# Antibody variants against the UPF0235 protein Desgi_3615

Target, UPF0235 protein Desgi_3615 from Eubacteriales: MLDIKEDAGGVSIKIRVQPRAAKNQVSGVMEGALKVRLTAPPVDGAANKACCAFVAELLGVAKGRVAISQGHTGRNKTVRVEGLTAGQVLEKLNY

Starting antibody Fv, numbered sequentially along each chain: VH: QVQLQESGPGLVKPSQTLSLTCSFSGFSLNKPLHQVGWIRQPSGKGLEWLAYISVGIPPDYNPSLKSRLTISKDTSKNQVSLKITSVTAADTAVYFCARAYMGVAHYWGQGTLVTVSS VL: DIQMTQSTSSLSASVGDRVTITCRASQRISKALAWYQQKPGKAVKLLIYYASLLRSGVPSRFSGSGSGTDYTLTISSLQQEDFATYFCQQTSSEPLTFGQGTKLEIK

Backbone model:
């Protein structure tokens, strides 16, 4: 199950990124994190920008409402999404 | 209109392989966050998760049974199958097929009883 | 493995009663908890997922709450059709594990 941290302003979601994929897609859940494949190269700035854009697309929110809030260089990232509840996230991913 | 129906042998002898098939309708197994799989219930006991299969990732198995379990899918037929090798009386149970979302079973079949007996 | 414990195996109640069923995880599960209803001869039904989210089509008299290790299912006004066995399940980590069940019987 995806681990979603919710507060009054939105949610925080752990993302595991696999870069250089053929297309952007969700590929599962692992240890509370949403696994995503991204076409972007494994350069931190490009991967981070692609990650936020894809999450915004998945959840149907404006890109400006999505940011990397914590994450080391590499594949494990925490994404902050403003203006959604945990229930709304689960509903948007259940398509 | 989501429906799942289990099909199994009813009776299996010890040491043989138990084979189960789940035929489902009202959906296709084509999304990585959705699974089809198996949960069993021995008589008078609780529920035990066995395995889930999805698209594009390896199947997930209950580690305590993994060496005896094989789950497979035929997406063109909307079927998922489970094999359990080397069965004993402990494998006697009602076997349920389920459609899951992130591991939560949103839809269940009615179950099929399998008895392991000489 | 995460063990799920339902401390009450059987509970008697009357139509109209408020009923609470508890479930404890052996470690924190971050609200990755579901509740199911089982009746003899019927398909198992999902009631609640993510600790508190009501599945579409489930009556609003059912609710779930909890966090960390302690979770509850509440039926605010028991109906005749609610007499069944109720199971909790954690989906935080594999193996996915269920509580032993709580049988709700008519008084």
């Amino acid at each position: 199950m995806l681990d979603i941290k919710e507060d009054a302003g939105g949610v925080s979601i752990k993302i595991r990124v696999q870069p250089r994929a053929a297309k952007n897609q969700v590929s599962g859940v692992m240890e509370g994190a949403l696994k995503v494949r991204l076409t972007a190269p494994p350069v931190d700035g490009a991967a981070n920008k692609a990650c936020c854009a894809f999450v915004a697309e998945l959840l149907g929110v404006a890109k400006g409402r999505v940011a990397i809030s914590q994450g080391h260089t590499g594949r494990n990232k925490t994404v902050r999404v403003e203006g959604l509840t945990a229930g709304q996230v689960l509903e948007k991913l259940n398509y | 209109q989501v429906q799942l129906q289990e099909s199994g042998p009813g009776l299996v002898k010890p040491s043989q392989t138990l084979s189960l098939t789940c035929s489902f309708s009202g959906f296709s197994l084509n999304k990585p966050l959705h699974q089809v799989g198996w949960i069993r219930q021995p008589s008078g006991k609780g529920l035990e998760w066995l395995a889930y299969i999805s698209v594009g990732i390896p199947p997930d198995y209950n580690p305590s049974l993994k060496s005896r379990l094989t789950i497979s899918k035929d997406t063109s037929k909307n079927q998922v199958s489970l094999k359990i090798t080397s069965v004993t009386a402990a494998d006697t149970a009602v076997y349920f097929c389920a459609r899951a979302y992130m591991g939560v079973a949103h839809y269940w079949g009615q179950g099929t009883l399998v008895t392991v007996s000489s | 493995d995460i063990q799920m414990t339902q401390s009450t195996s059987s509970l008697s109640a009357s139509v109209g009663d408020r009923v609470t069923i508890t479930c404890r995880a052996s470690q924190r599960i971050s609200k990755a908890l579901a509740w199911y209803q089982q009746k003899p001869g019927k398909a198992v039904k999902l009631l609640i997922y993510y600790a508190s989210l009501l599945r579409s089509g489930v009556p609003s008299r059912f609710s779930g709450s909890g966090s960390g290790t302690d979770y509850t299912l509440t039926i605010s006004s028991l109906q005749q059709e609610d007499f069944a066995t109720y199971f909790c399940q954690q989906t935080s980590s594999e193996p996915l594990t269920f509580g032993q069940g709580t049988k709700l019987e008519i008084k």

All structures and outcomes described here were predicted by computation and have not been verified by measurement.

## Heavy-chain I57E

Heavy-chain I57, in CDR-H2, only grazed target S27. Replacing it with glutamate greatly improved predicted binding, and this variant became the parent. The glutamate rested against target S27 and formed salt bridges with K35 and R37, probably supplying a countercharge that isoleucine could not offer these basic strand residues.

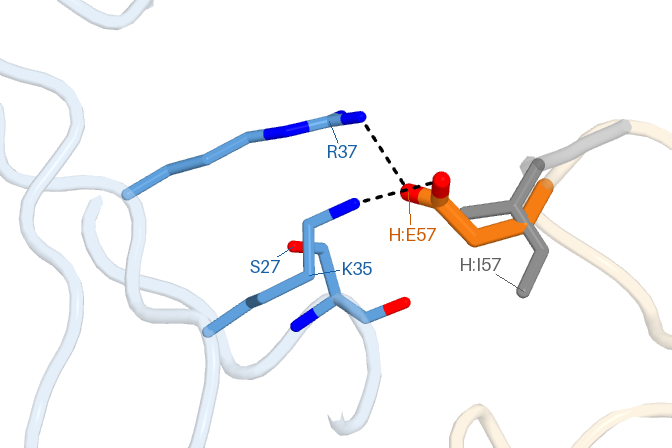
Heavy-chain I57E, with the old side chain in gray, the new one in orange, and target S27, K35 and R37 in blue. These views use one predicted model apiece and draw its polar contacts as dashes; some don't hold up in repeat predictions, and the text doesn't count them.

## Heavy-chain E57T with light-chain L53I and T91K

Heavy-chain E57 paired with target K35 and R37, light-chain L53 touched target G87, and light-chain T91 shared a backbone hydrogen bond with target M1. With all three mutated, predicted affinity fell sharply. No reliable complex emerged, so the lost negative charge was only one plausible cause.

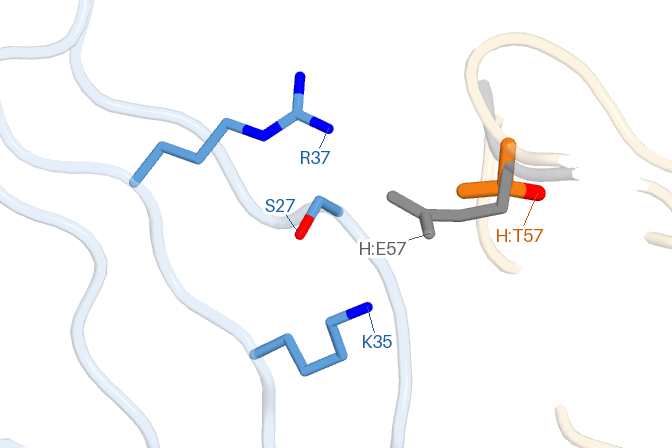
Heavy-chain E57T, overlaid on the parent's pose, with target S27, K35 and R37.

## Heavy-chain P32S and E57D with light-chain Y50F

This variant shortened the salt-bridging heavy-chain E57 and replaced heavy-chain P32, which touched target V26 and Y95. It also removed the hydroxyl of light-chain Y50, a residue hydrogen-bonded to the backbone of target I4. The combination was computed to be highly unfavorable. Its binding geometry was uncertain, and no mutation could be singled out.

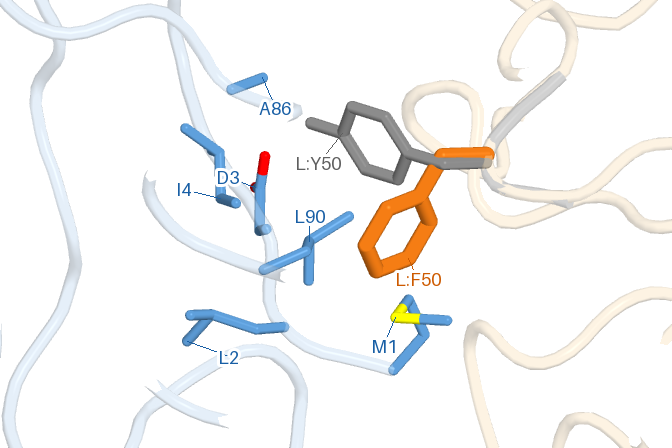
Light-chain Y50F, overlaid on the parent's pose, near target I4, A86 and L90.

## Light-chain S30Y

Light-chain S30, in CDR-L1, made marginal contact with target D3. Tyrosine here was predicted to weaken binding. It lay against the aspartate, where a bulky ring may have shielded the charge from water without compensation.

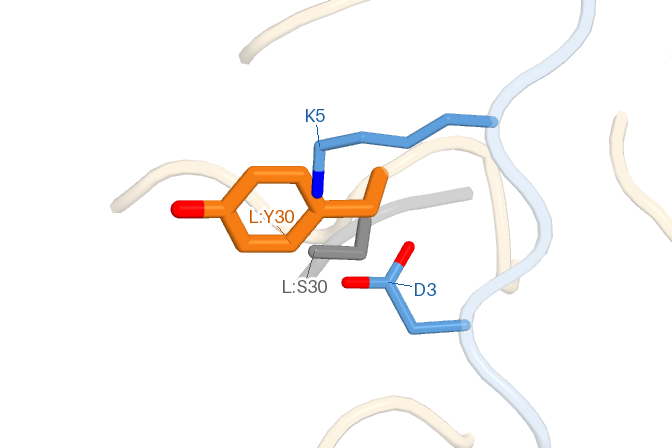
Light-chain S30Y beside target D3 and K5.

## Heavy-chain Y101M

In CDR-H3, heavy-chain Y101 contacted target L93 and N94 and hydrogen-bonded to the backbone of L90 and N94. Methionine left predicted binding essentially unchanged, and the parent was retained. The new side chain met target Y95, while heavy-chain M102 gained a backbone hydrogen bond to target M1. Such rearrangements may have offset the lost contacts.

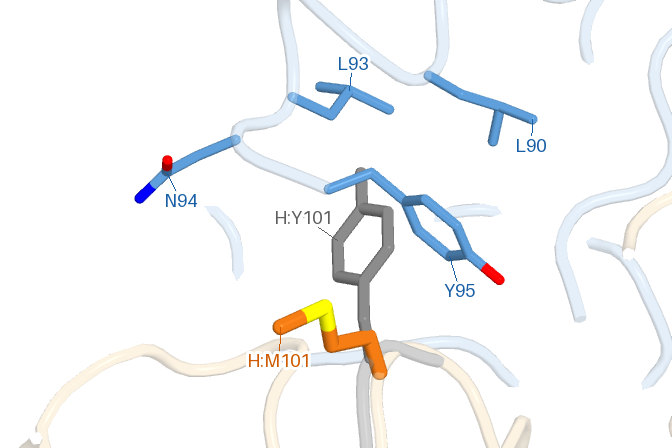
Heavy-chain Y101M with target L90, L93, N94 and Y95.

## Heavy-chain P32A and L33V with light-chain T91Y

Heavy-chain P32 and L33 together covered target V26, G28, L34, L93 and Y95, while light-chain T91 bonded to the backbone of target M1. Shrinking the first two and enlarging the third was expected to reduce affinity severely. The antibody could not be placed reliably; poorer filling of the hydrophobic patch was one possible reason.

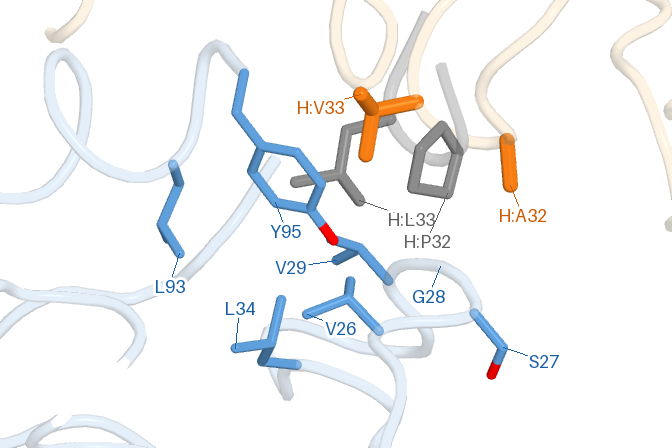
Heavy-chain P32A and L33V, overlaid on the parent's pose, near target V26, G28 and L34.

## Heavy-chain K31I and H34S

In CDR-H1, heavy-chain K31 lay against target Y95, and heavy-chain H34 hydrogen-bonded to target N94. The double mutation greatly reduced predicted binding. The isoleucine touched target N94, but the serine found no lasting partner, and CDR-H3 lost contacts with target L90 and L93. The damage thus seemed to spread between loops.

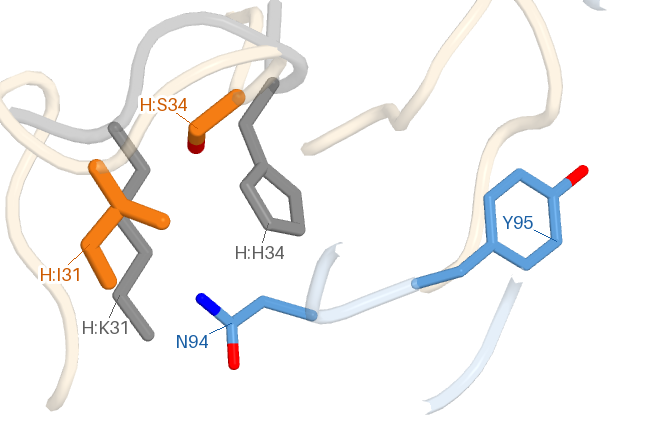
Heavy-chain K31I and H34S beside target N94 and Y95.

## Heavy-chain G56L and Y101F

Heavy-chain G56 scarcely reached target R37, while heavy-chain Y101 bonded to the backbone of target L90 and N94. With leucine and phenylalanine in their places, predicted affinity rose, and both were carried forward. The leucine met target S27, the phenylalanine kept contact with target L93 and N94, and light-chain Y49 reached target L90. Added nonpolar contact may have outweighed the lost hydrogen bonds, though neither mutation was tested alone.

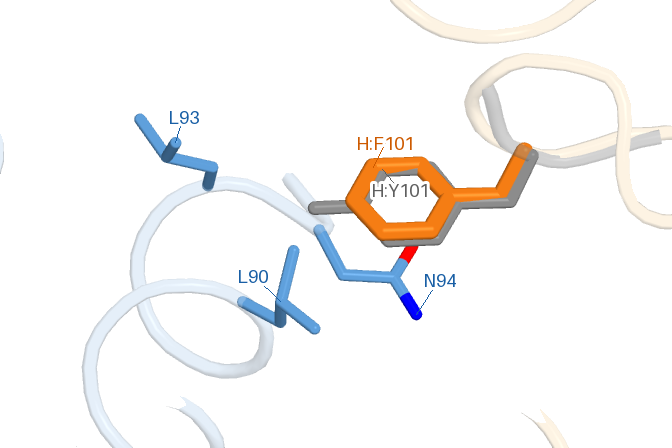
Heavy-chain Y101F with target L90, L93 and N94.

## Heavy-chain L33I

Heavy-chain L33 nestled against target V26, G28 and L34. Its isomer isoleucine was predicted to weaken binding drastically, and no dependable pose was found. Because size and hydrophobicity were preserved, branching closer to the backbone probably spoiled the fit.

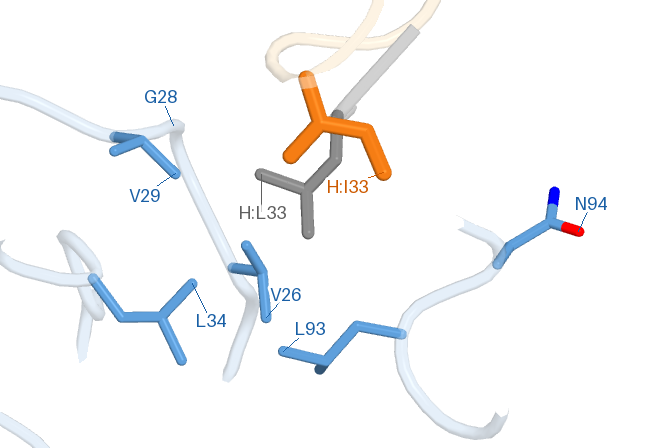
Heavy-chain L33I near target V26, G28 and L34.

## Heavy-chain P32Q with light-chain Y50R and T91V

These mutations replaced heavy-chain P32, against target V26 and S27; light-chain Y50, against target M1, I4, A86 and L90; and light-chain T91, bonded to target M1. Predicted affinity dropped steeply. The complex was too uncertain to show why, although arginine would have brought charge to a largely nonpolar surface.

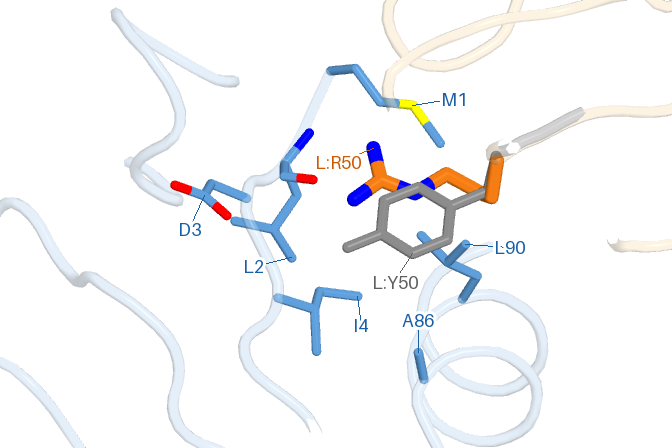
Light-chain Y50R, overlaid on the parent's pose, near target M1, I4, A86 and L90.

## Light-chain T91A

Light-chain T91, in CDR-L3, held target M1 through a hydrogen bond between backbones. Predicted binding was about the same with alanine, which was not adopted. The bond persisted, suggesting that the threonine side chain contributed little.

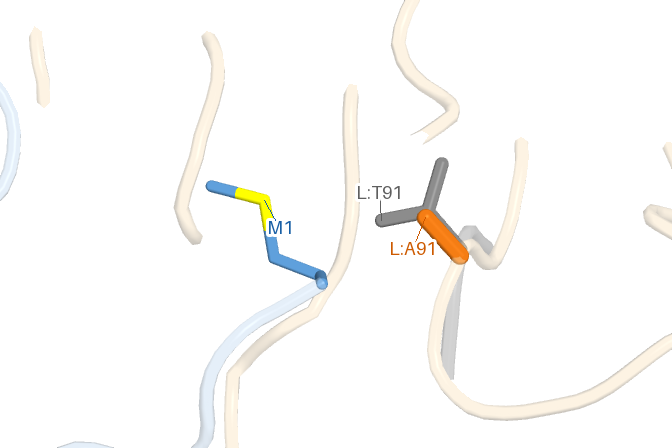
Light-chain T91A beside target M1.

## Heavy-chain L33T with light-chain Y49F and Y50R

Heavy-chain L33 contacted target V26, G28 and L34, while light-chain Y49, a framework residue, joined Y50 against target L90. Mutating all three was computed to be strongly unfavorable. No trustworthy pose resulted, but polar threonine and charged arginine plausibly suited these hydrophobic patches poorly.

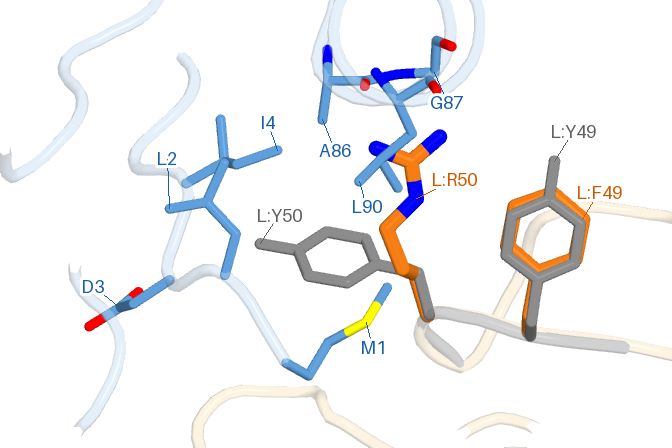
Light-chain Y49F and Y50R, overlaid on the parent's pose, near target I4, A86 and L90.

## Heavy-chain G103S and H106E with light-chain E94S

Heavy-chain G103 and H106, in CDR-H3, and light-chain E94, in CDR-L3, had no persistent contact with the target. Together the mutations were expected to enhance affinity, and the variant became the parent. Neither serine engaged the target, but heavy-chain E106 hydrogen-bonded to target N94, against which heavy-chain H34 no longer packed. The new bond may have helped, though indirect effects of the serines could not be excluded.

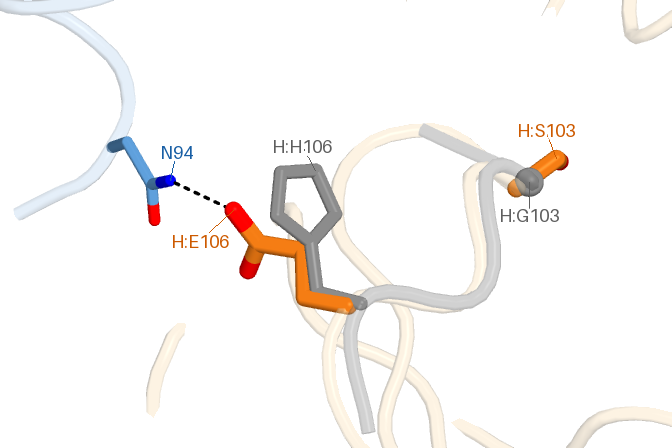
Heavy-chain G103S and H106E with target N94.

## Heavy-chain L33W

Tryptophan replaced heavy-chain L33 at its seat on target V26, G28 and L34. Predicted binding was much reduced. The new residue touched target V26 and L93 and bonded to the latter's backbone, but lost G28 and L34, while heavy-chain M102 lost target L90. The ring was probably too large for the leucine's place.

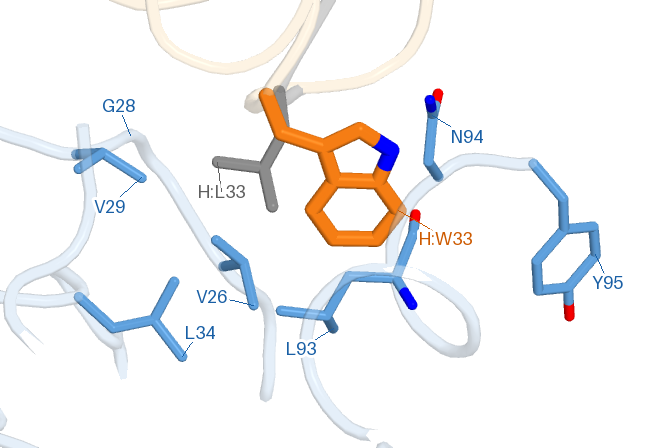
Heavy-chain L33W near target V26, G28, L34 and L93.

## Light-chain T91A in the later parent

Light-chain T91 still bonded to the backbone of target M1 when alanine was tried again. Predicted affinity hardly moved, and threonine stayed. The bond survived once more, consistent with a mainly backbone role.

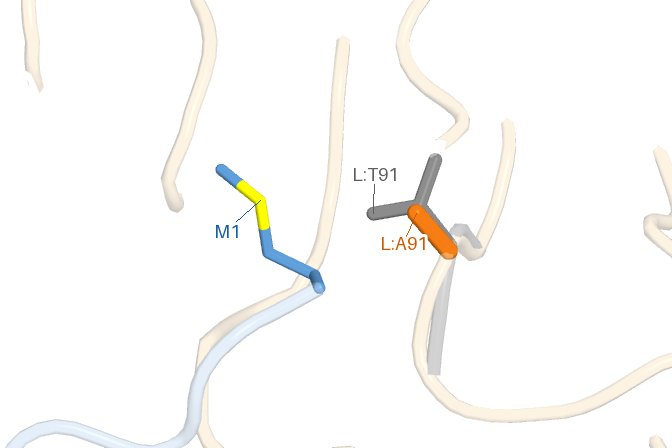
Light-chain T91A with target M1.

## Heavy-chain E57Y

In this parent, heavy-chain E57 touched target S27 and formed a salt bridge with K35. Mutation to tyrosine lowered predicted affinity. The tyrosine contacted target G28 and hydrogen-bonded to K35, but a neutral partner apparently could not replace the charge pair.

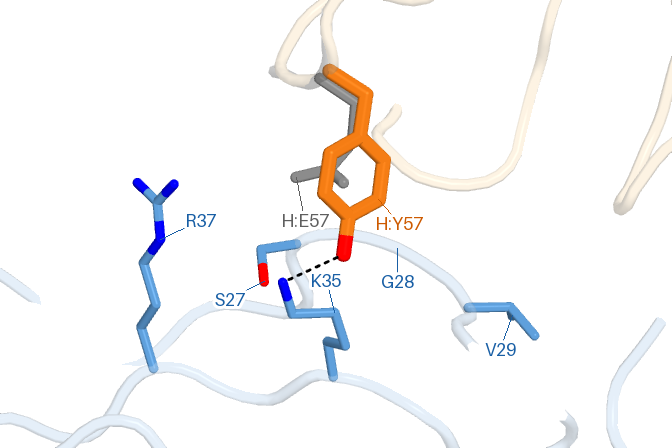
Heavy-chain E57Y near target S27, G28, K35 and R37.

## Heavy-chain P32Y and M102L with light-chain T91W

Heavy-chain P32 touched target V26 and S27, heavy-chain M102 spanned target M1, L2, V29, L90 and L93, and light-chain T91 bonded to target M1. Their joint replacement was predicted to weaken binding greatly. The tyrosine added a hydrogen bond to target Q25 and the tryptophan kept the backbone bond, but the leucine reached only target L2. Light-chain A32 and Y50 also lost their hold on the target's N-terminal segment. Either leucine's shorter reach or tryptophan's bulk could have disrupted this region.

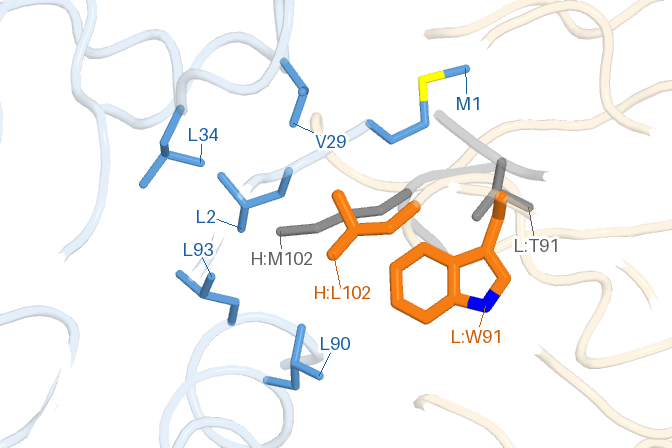
Heavy-chain M102L and light-chain T91W near target M1, L2, V29, L90 and L93.

## Heavy-chain F101I

Heavy-chain F101 lay across target L90, L93 and N94. Isoleucine was computed to be unfavorable. It touched only target N94, which lost its hydrogen bond to heavy-chain H34, and heavy-chain M102 parted from target L2 and L93. A short, branched side chain seemed to offer neither a ring's coverage nor methionine's adaptability.

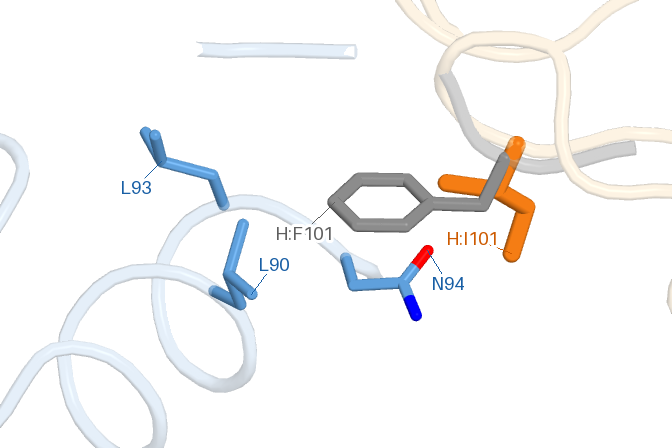
Heavy-chain F101I with target L90, L93 and N94.

## The resulting design and the target's preferences

The best design carried heavy-chain G56L, I57E, Y101F, G103S and H106E with light-chain E94S. Its interface was modelled with confidence, and its predicted binding was greatly improved over the start.

Its sequence: VH: QVQLQESGPGLVKPSQTLSLTCSFSGFSLNKPLHQVGWIRQPSGKGLEWLAYISVLEPPDYNPSLKSRLTISKDTSKNQVSLKITSVTAADTAVYFCARAFMSVAEYWGQGTLVTVSS VL: DIQMTQSTSSLSASVGDRVTITCRASQRISKALAWYQQKPGKAVKLLIYYASLLRSGVPSRFSGSGSGTDYTLTISSLQQEDFATYFCQQTSSSPLTFGQGTKLEIK

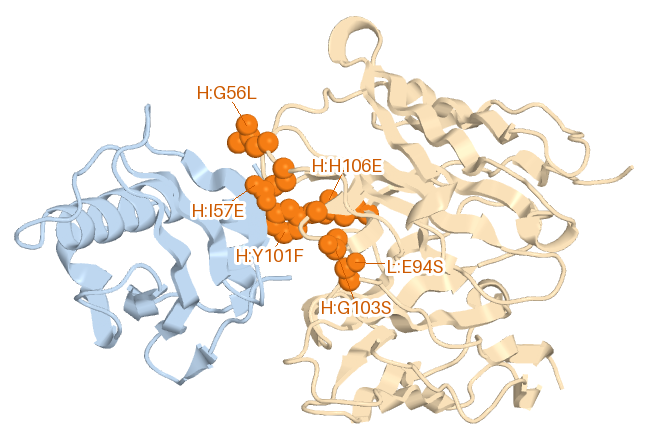
The final complex, with the target in pale blue, the antibody in pale orange, and side chains that differ from the start as orange spheres.

The predictions favored a closely fitted hydrophobic center. Heavy-chain position 33 needed leucine against target V26, G28 and L34, and heavy-chain position 101 suited an aromatic ring beside target L90 and L93, although methionine was tolerated. Heavy-chain M102 and light-chain Y50 bridged the target's N-terminus and its C-terminal helix. Both appeared worth preserving, as did heavy-chain P32, though these were changed only in combinations.

Around that center, the predictions favored glutamate at heavy-chain position 57, facing target K35, and, less certainly, leucine at heavy-chain position 56 and hydrogen-bonding partners for target N94 at heavy-chain positions 34 and 106. Light-chain position 91 accepted either threonine or alanine. They disfavored β-branching or extra bulk at heavy-chain position 33, isoleucine at heavy-chain position 101, loss of the charge facing target K35, and tyrosine against target D3.